The target is a Bacillus protein of the DUF2524 family, or possibly one domain of it. The binding site lies on a helical surface, where hydrophobic side chains sit among polar and charged ones.

Target sequence: MSGFEKALEAVHQAEESVYHAQASTEIGDRQKSVLHLQIAKEKVHQAQKEVEGDVDAQHRLHQAVEHLRHLEEAQQALED

The starting binder is an antibody Fv: VH: QVQLVQSGAELKKPGASVKLSCKASGYTFTKYNMSWVKQATGQGLEWIGEINTKRGITYYNEKFKGRATLTADKSTSTAYMELRSLRSEDSAVYFCARLLNNIILEIWGTGTTVTVSS VL: DIQMTQSPSSLSASVGDRVTITCKASDHIDEFLAWYQQKPGQAPRLLISGAILLDTGVPSRFSGSGTGKDYTLTISSLQPEDFATYYCQQSDNKPYTFGGGTKVEIK

Modelled complex:
């Protein structure tokens, strides 16, 4: 699996984790969503370095960055 | 500066109890759970349990449940671990560790050596 | 409980060598894996969390990788201060469990 594909998979996992935490009363689920978001951010960052010169991949990773930003806002609302 | 300073070495006989302390400084004590880890001489690390320092809620490794008791004193920023019915296999170094995001053992204490001998 | 099998138990290496340590979980741990360094007479020090996330102040020669059950700590160019024992730990399920350790010694 390429770094690009691993990054998109990690974003999906982070999304699932945040949505699960929104529906859960378990504090542990909220804590895991923080770590999943951090992992996804790192994998997207590494993938961006690997796809320089690939306009389509760069566009999709930029969309992933914006998606992660929204997920972080949603996750932070759980801490309030 | 974050520090976890643990109490001094203990020499105990089998069947006795020991209560170890872990004094926190440099941060707001009640914002982070505290975990306890055992390291027997020449052996690896074993998680004992953790305490929510604000609410006093505890979670134990089943292996230690019934013998270990975790408490916290908010007024002195000190966490405690009591281990009862000591046996020779309880001889170890015991560490406290502050949890980041309640799942990462980020900051470790200085360690307390407990020796149980007949 | 999730068993963590760490290998090798010890290794000998020279300054400048690339060192690789592996950790296998008995069940999937969803990348909730940490790596610690411990020197004699000291408490463990966190190096990596979330399998890949380098802790603040840890040199960039340390890196982590892996997914599912199989995880790796890599030291790209071993330095004199890196001779220590290394432990992995899963934090996906309580009780949290550690690997048996890898002692890295000077050759």
């Amino acid at each position: 699996m390429s770094g690009f594909e691993k990054a998109l998979e990690a974003v999906h996992q982070a999304e699932e984790s945040v949505y699960h935490a929104q529906a859960s009363t378990e504090i542990g689920d909220r804590q895991k969503s923080v770590l999943h978001l951090q992992i996804a951010k790192e994998k997207v960052h590494q993938a961006q370095k690997e796809v320089e010169g690939d306009v389509d991949a760069q566009h999709r990773l930029h969309q992933a960055v914006e998606h992660l930003r929204h997920l972080e806002e949603a996750q932070q609302a759980l801490e309030d | 500066q974050v520090q976890l300073v643990q109490s001094g070495a203990e020499l105990k006989k089998p069947g006795a109890s020991v209560k170890l302390s872990c004094k926190a400084s440099g941060y707001t004590f009640t914002k982070y759970n505290m975990s306890w880890v055992k390291q027997a001489t020449g052996q690896g690390l074993e998680w004992i349990g953790e305490i929510n320092t604000k609410r006093g809620i505890t979670y134990y490794n089943e292996k230690f449940k019934g013998r270990a008791t975790l408490t916290a004193d908010k007024s002195t920023s000190t966490a405690y671990m009591e281990l009862r019915s000591l046996r020779s296999e309880d001889s170890a170094v015991y560490f406290c560790a502050r949890l980041l995001n309640n799942i990462i053992l980020e900051i470790w204490g200085t360690g307390t050596t407990v020796t149980v001998s007949s | 409980d999730i068993q963590m099998t760490q290998s090798p138990s010890s290794l000998s290496a020279s300054v400048g060598d690339r060192v690789t340590i592996t950790c296998k979980a008995s069940d999937h741990i969803d990348e909730f894996l940490a790596w610690y360094q411990q020197k004699p007479g000291q408490a463990p020090r966190l190096l990596i969390s979330g399998a890949i996330l380098l802790d603040t102040g840890v040199p960039s020669r340390f890196s982590g990788s892996g997914t599912g059950k199989d995880y790796t700590l890599t030291i790209s160019s071993l330095q004199p201060e890196d001779f220590a024992t290394y432990y992995c730990q899963q934090s996906d399920n309580k009780p949290y469990t550690f690997g048996g350790g890898t002692k890295v010694e000077i050759k």

Binder residues carry H: for the heavy chain or L: for the light chain, and are numbered sequentially along each. Residues without a prefix, such as histidine H36, belong to the target. All structures and outcomes here are computed, and nothing has been measured in a lab. Each candidate makes one change to the current lead, initially the starting design, and is compared with it.

Does predicted binding rise after L:F32Q? No, it falls. The phenylalanine in CDR-L1 rests against K32, L35 and H36, whereas with glutamine the complex cannot be modelled confidently. A polar amide is probably a poor cover for L35 and the hydrocarbon stem of K32.

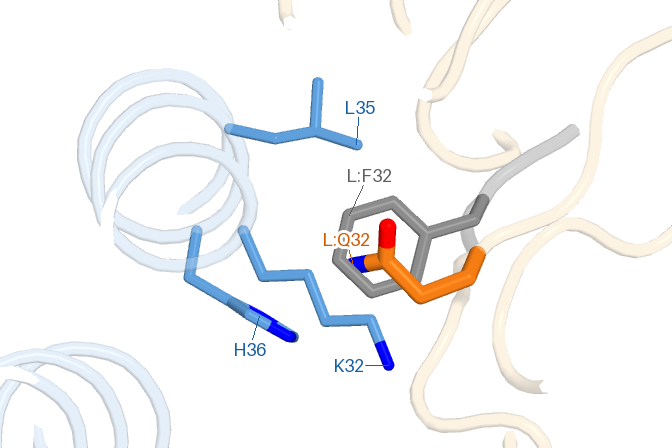
L:F32Q beside K32, L35 and H36, with the old side chain in gray, the new one in orange and target residues in blue. The close-ups each come from a single predicted structure, whose polar contacts are dashed; the text goes by what most predictions agree on, which may be fewer bonds.

Does L:D30I raise, lower or preserve predicted binding? It lowers it sharply. This CDR-L1 aspartate only grazes Q13 and H36, yet isoleucine leaves no reliable model of the complex. Such light contacts do not explain the loss, though the aspartate may suit these polar neighbours or help shape its loop.

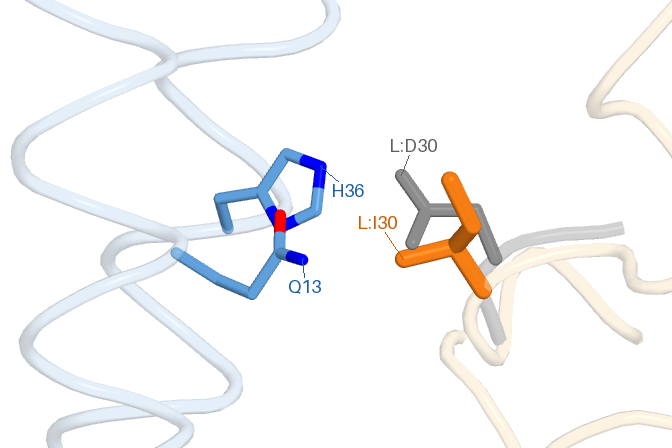
L:D30I with target residues Q13 and H36.

Is L:D30Y predicted to bind at least as well as the current lead? No, it falls far short. Tyrosine replaces the same light touch on Q13 and H36, and the binder's placement again becomes uncertain. Both substitutes add bulk and remove a negative charge, and either difference could matter.

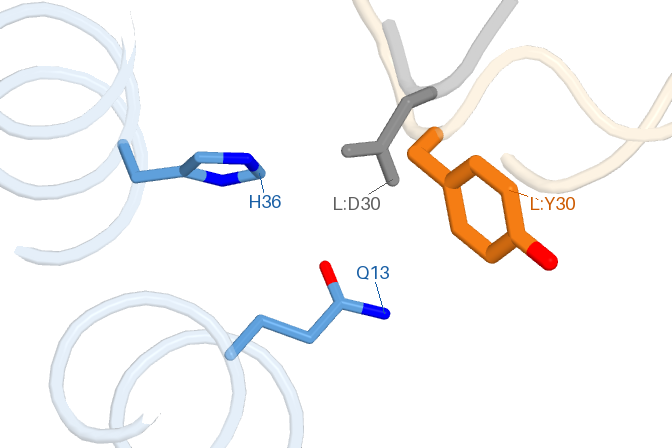
L:D30Y near Q13 and H36.

Which way does predicted binding move with H:N102G? Upward. The CDR-H3 asparagine lies against Q31, while glycine hardly reaches it, and L:I52 also loses its contact with I39. Lost contacts do not account for a gain, but shedding the side chain may let the loop settle more comfortably. This candidate becomes the current lead.

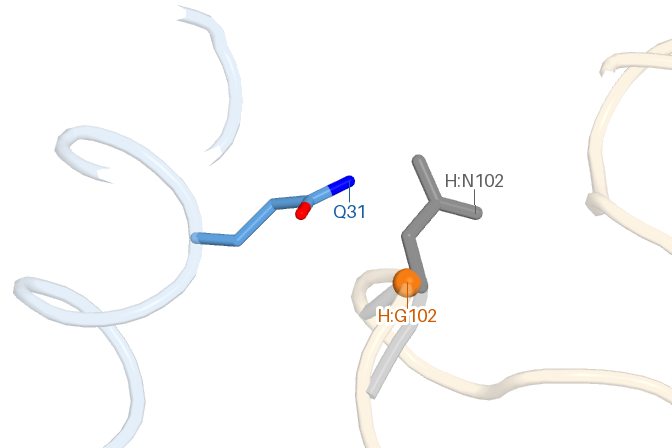
H:N102G next to Q31.

What is the verdict on L:F32I? Favourable, as predicted binding goes up. Isoleucine covers K32, L35 and H36 just as phenylalanine does. Around it, H:I104 gains contact with L35, the backbone of L:D30 forms a hydrogen bond to H36, and L:I52 returns to I39. Taken with the glutamine result, this suggests that the position needs hydrophobic character, and that a compact side chain lets its neighbours approach the helix. The change is carried forward alongside H:N102G.

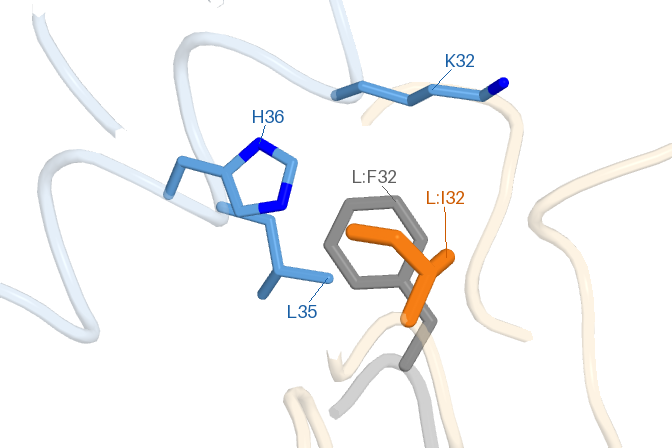
L:F32I with K32, L35 and H36.

Does L:L53N help, hurt or make no difference? It hurts predicted binding badly. The CDR-L2 leucine nestles against Q38, I39 and E42, while asparagine yields no dependable bound structure. The two are similar in size, so the likely problem is putting a polar group where leucine shields I39 and the stems of its neighbours.

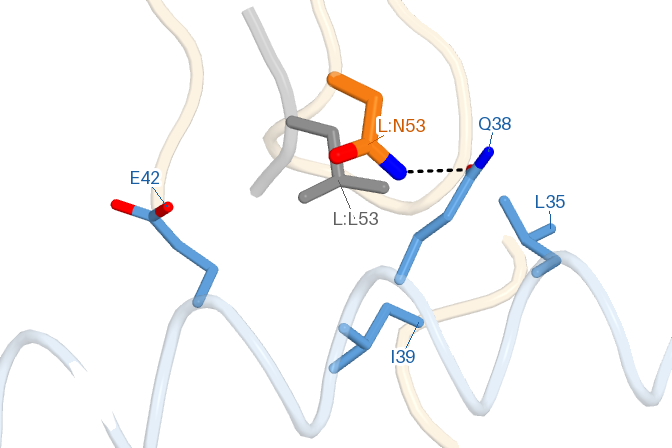
L:L53N among L35, Q38, I39 and E42.

Is binding expected to rise after L:G50D? No, it falls steeply. This CDR-L2 glycine just brushes L35 and I39, and with aspartate there is no trustworthy arrangement of the partners. Any side chain might be cramped here, and a charged one would also be costly to bury against two hydrophobic residues.

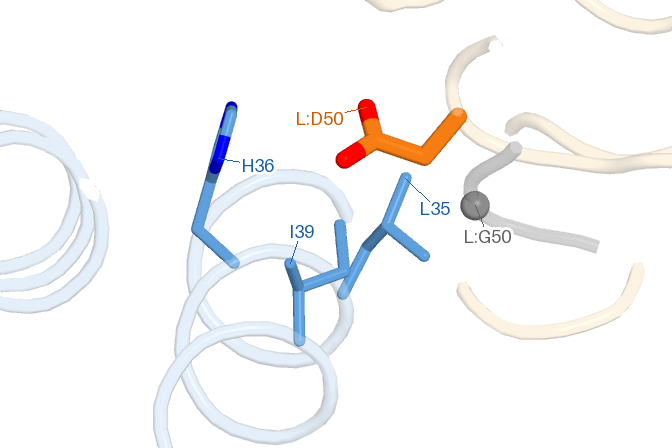
L:G50D facing L35, H36 and I39.

Does L:D92E raise, lower or preserve modelled binding? It preserves it. In CDR-L3, both aspartate and glutamate make a salt bridge with K32 and a hydrogen bond to it from their backbone. The flexible lysine can apparently accommodate either length of acid. With no clear gain, the current lead keeps aspartate.

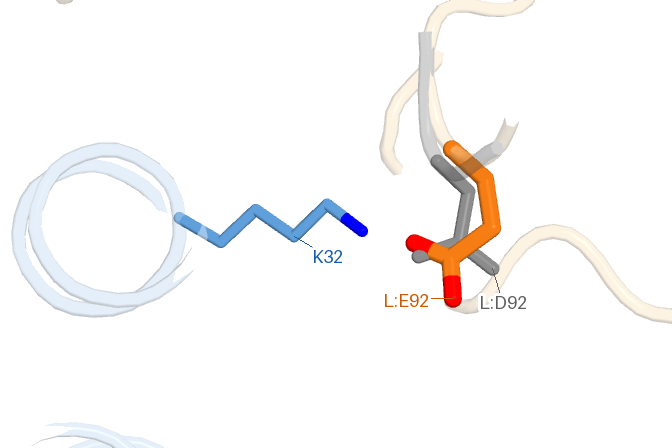
L:D92E beside K32.

Can L:G50F match the current lead in predicted binding? No, it falls well below it. Phenylalanine might seem a natural partner for L35 and I39, which glycine only skims, but the complex is no longer predicted with confidence. Since both an acid and a hydrophobic ring fare badly, the likelier constraint is space, or a backbone shape that favours glycine.

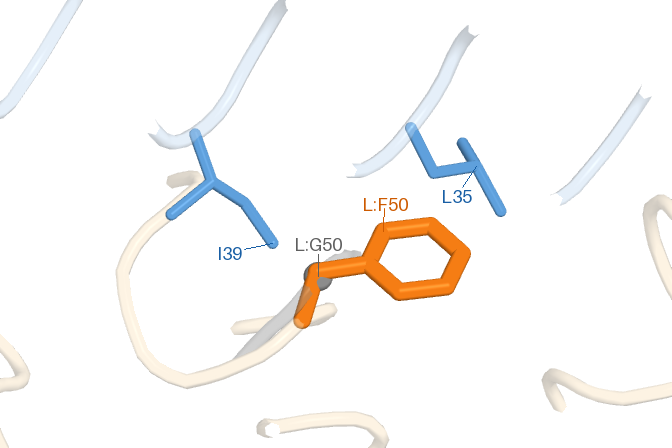
L:G50F facing L35 and I39.

In which direction does L:L53W move predicted binding? Downward, by a long way. Leucine's fit against Q38, I39 and E42 gives way to an uncertain complex. Tryptophan is largely hydrophobic but much bigger, so together with the asparagine result it suggests that this spot selects for both moderate size and nonpolar character.

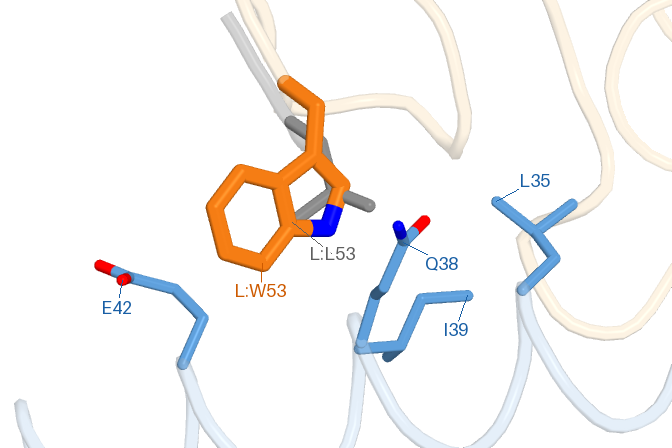
L:L53W among L35, Q38, I39 and E42.

How should H:G102A be judged? As neutral, with predicted binding about flat. Alanine's methyl group restores contact with Q31, which glycine scarcely touches, but brings no evident benefit. Small size, more than glycine's special flexibility, may be what sets both apart from asparagine. Glycine stays in the current lead.

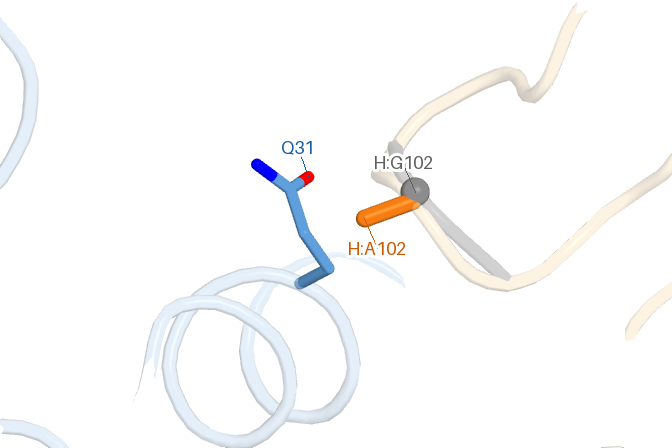
H:G102A next to Q31.

Is L:E31L helpful, harmful or neutral for predicted binding? Harmful. The CDR-L1 glutamate forms a salt bridge with K43, and leucine trades this for contact with I39. On the heavy chain, H:I103 also loses touch with K32, and H:I104 with L35. The new hydrophobic contact seems not to repay the loss of a charge pair that may help position the whole binder.

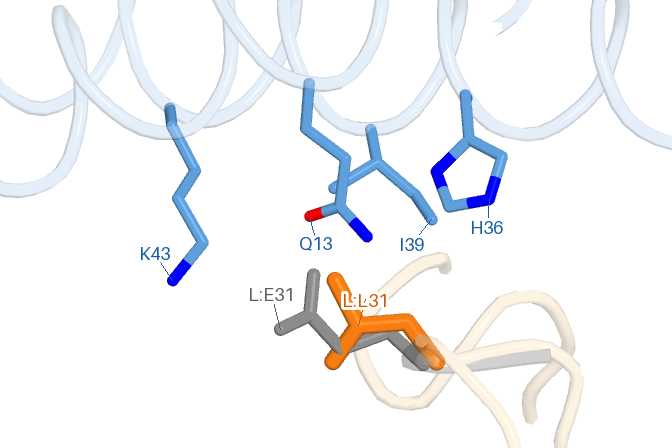
L:E31L with Q13, H36, I39 and K43.

Does modelled binding rise after H:I103L? Yes, it rises. In the current lead, this CDR-H3 isoleucine lies against Q31 and K32, and leucine keeps both contacts while reaching L35 too. H:N101 gains a hydrogen bond to the backbone of Q31, although H:I104 loses its contact with L35. Leucine has the same atoms but branches farther from the backbone, which plausibly fits this patch better. The change joins H:N102G and L:F32I in the current lead.

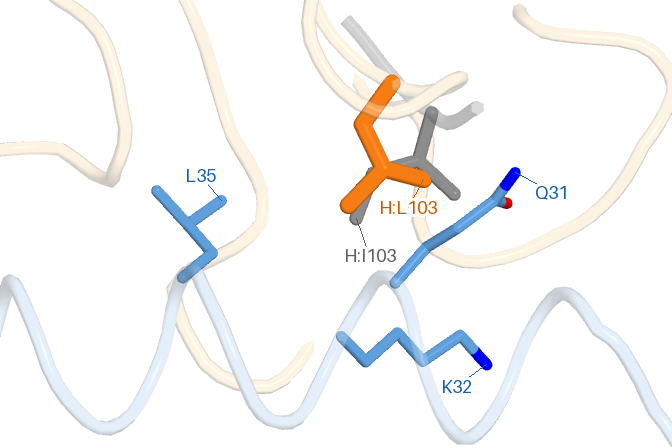
H:I103L against Q31, K32 and L35.

Does H:R55K raise, lower or preserve expected binding? It leaves it about the same. Neither arginine nor lysine at this CDR-H2 position makes a lasting contact with the target. Exchanging one positive side chain for another probably gives the interface little to respond to, and the change is not kept.

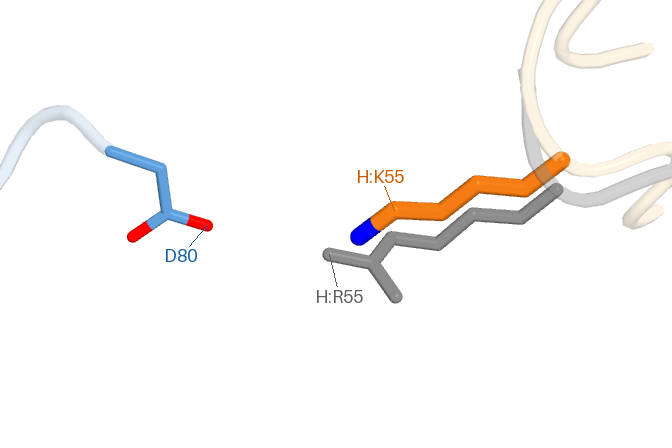
H:R55K shown with target residue D80.

Is L:D30N at least as good as the current lead in predicted binding? No, it falls short. The aspartate's backbone makes a hydrogen bond to H36, whereas asparagine loses that bond and only grazes Q13 and H36. Asparagine is nearly the same shape, so the charge itself seems to matter, perhaps by holding the loop in place. That would also fit the losses with isoleucine and tyrosine, whose bulk may add a further cost.

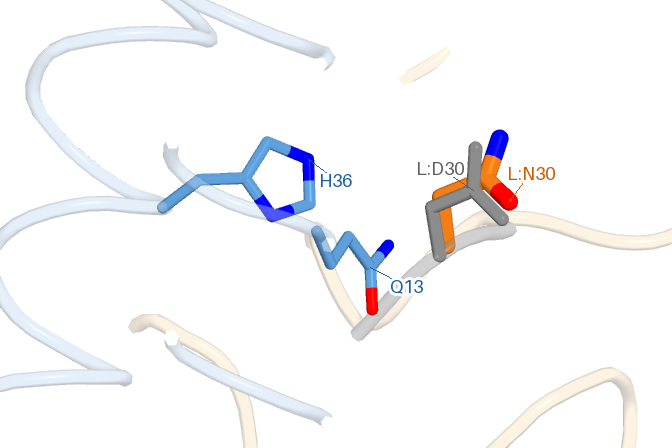
L:D30N near Q13 and H36.

Where does predicted binding go with H:L103F? Sharply down. Leucine touches Q31, K32 and L35, while phenylalanine keeps the first two but meets G28 in place of L35. H:N101 loses both its packing and its hydrogen bond with Q31, and L:D30 loses its bond to H36. The rigid ring appears too large for the space that leucine fills, disturbing contacts on both chains.

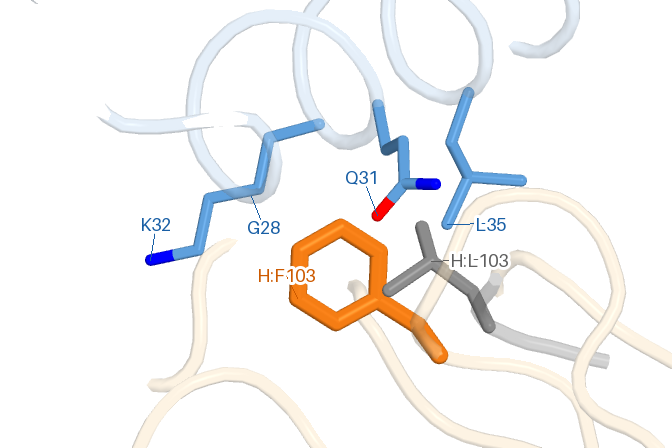
H:L103F with G28, Q31, K32 and L35.

What verdict does L:E31K earn? Strongly unfavourable, with a large drop in predicted binding. Lysine gives up the salt bridge with K43, instead making a hydrogen bond to Q13 and lying against I39. Like leucine, it finds other contacts that do not compensate, and repulsion from K43 may explain why reversing the charge costs more than removing it.

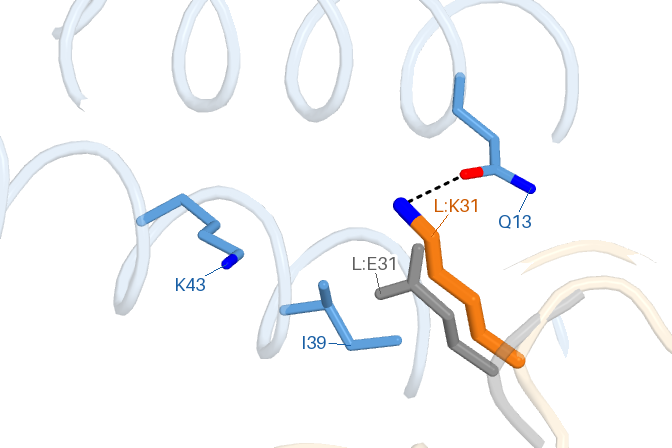
L:E31K with Q13, I39 and K43.

The best design overall combines H:N102G, L:F32I and H:I103L. Its interface is modelled confidently, and it is predicted to bind far better than the starting design.

Final sequence: VH: QVQLVQSGAELKKPGASVKLSCKASGYTFTKYNMSWVKQATGQGLEWIGEINTKRGITYYNEKFKGRATLTADKSTSTAYMELRSLRSEDSAVYFCARLLNGLILEIWGTGTTVTVSS VL: DIQMTQSPSSLSASVGDRVTITCKASDHIDEILAWYQQKPGQAPRLLISGAILLDTGVPSRFSGSGTGKDYTLTISSLQPEDFATYYCQQSDNKPYTFGGGTKVEIK

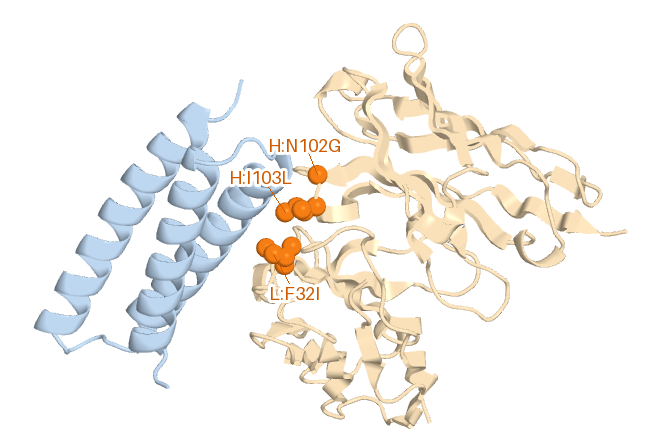
The whole final complex, with the target in pale blue, the binder in pale orange and side chains that differ from the start as orange spheres.

What does this target want from a binder? The predictions favour medium-sized aliphatic side chains over L35, I39 and their neighbours: isoleucine at L:32, and leucine at H:103 and L:53. L:I52 extends that cover across I39, E42 and K43, and H:N101 holds Q31 and touches V34, though neither position was varied.

They also favour acids facing the two lysines, with glutamate at L:31 for K43 and either aspartate or glutamate at L:92 for K32. Aspartate is preferred at L:30, whose backbone bonds to H36. Two positions are best kept small, with glycine at L:50 and glycine or alanine at H:102.

The predictions argue against polar amides at L:32 and L:53, aromatic bulk at H:103, L:32, L:50 and L:53, an acid at L:50, and losing the negative charge at L:30 or L:31. On this helix, a close fit is expected to serve better than a larger side chain.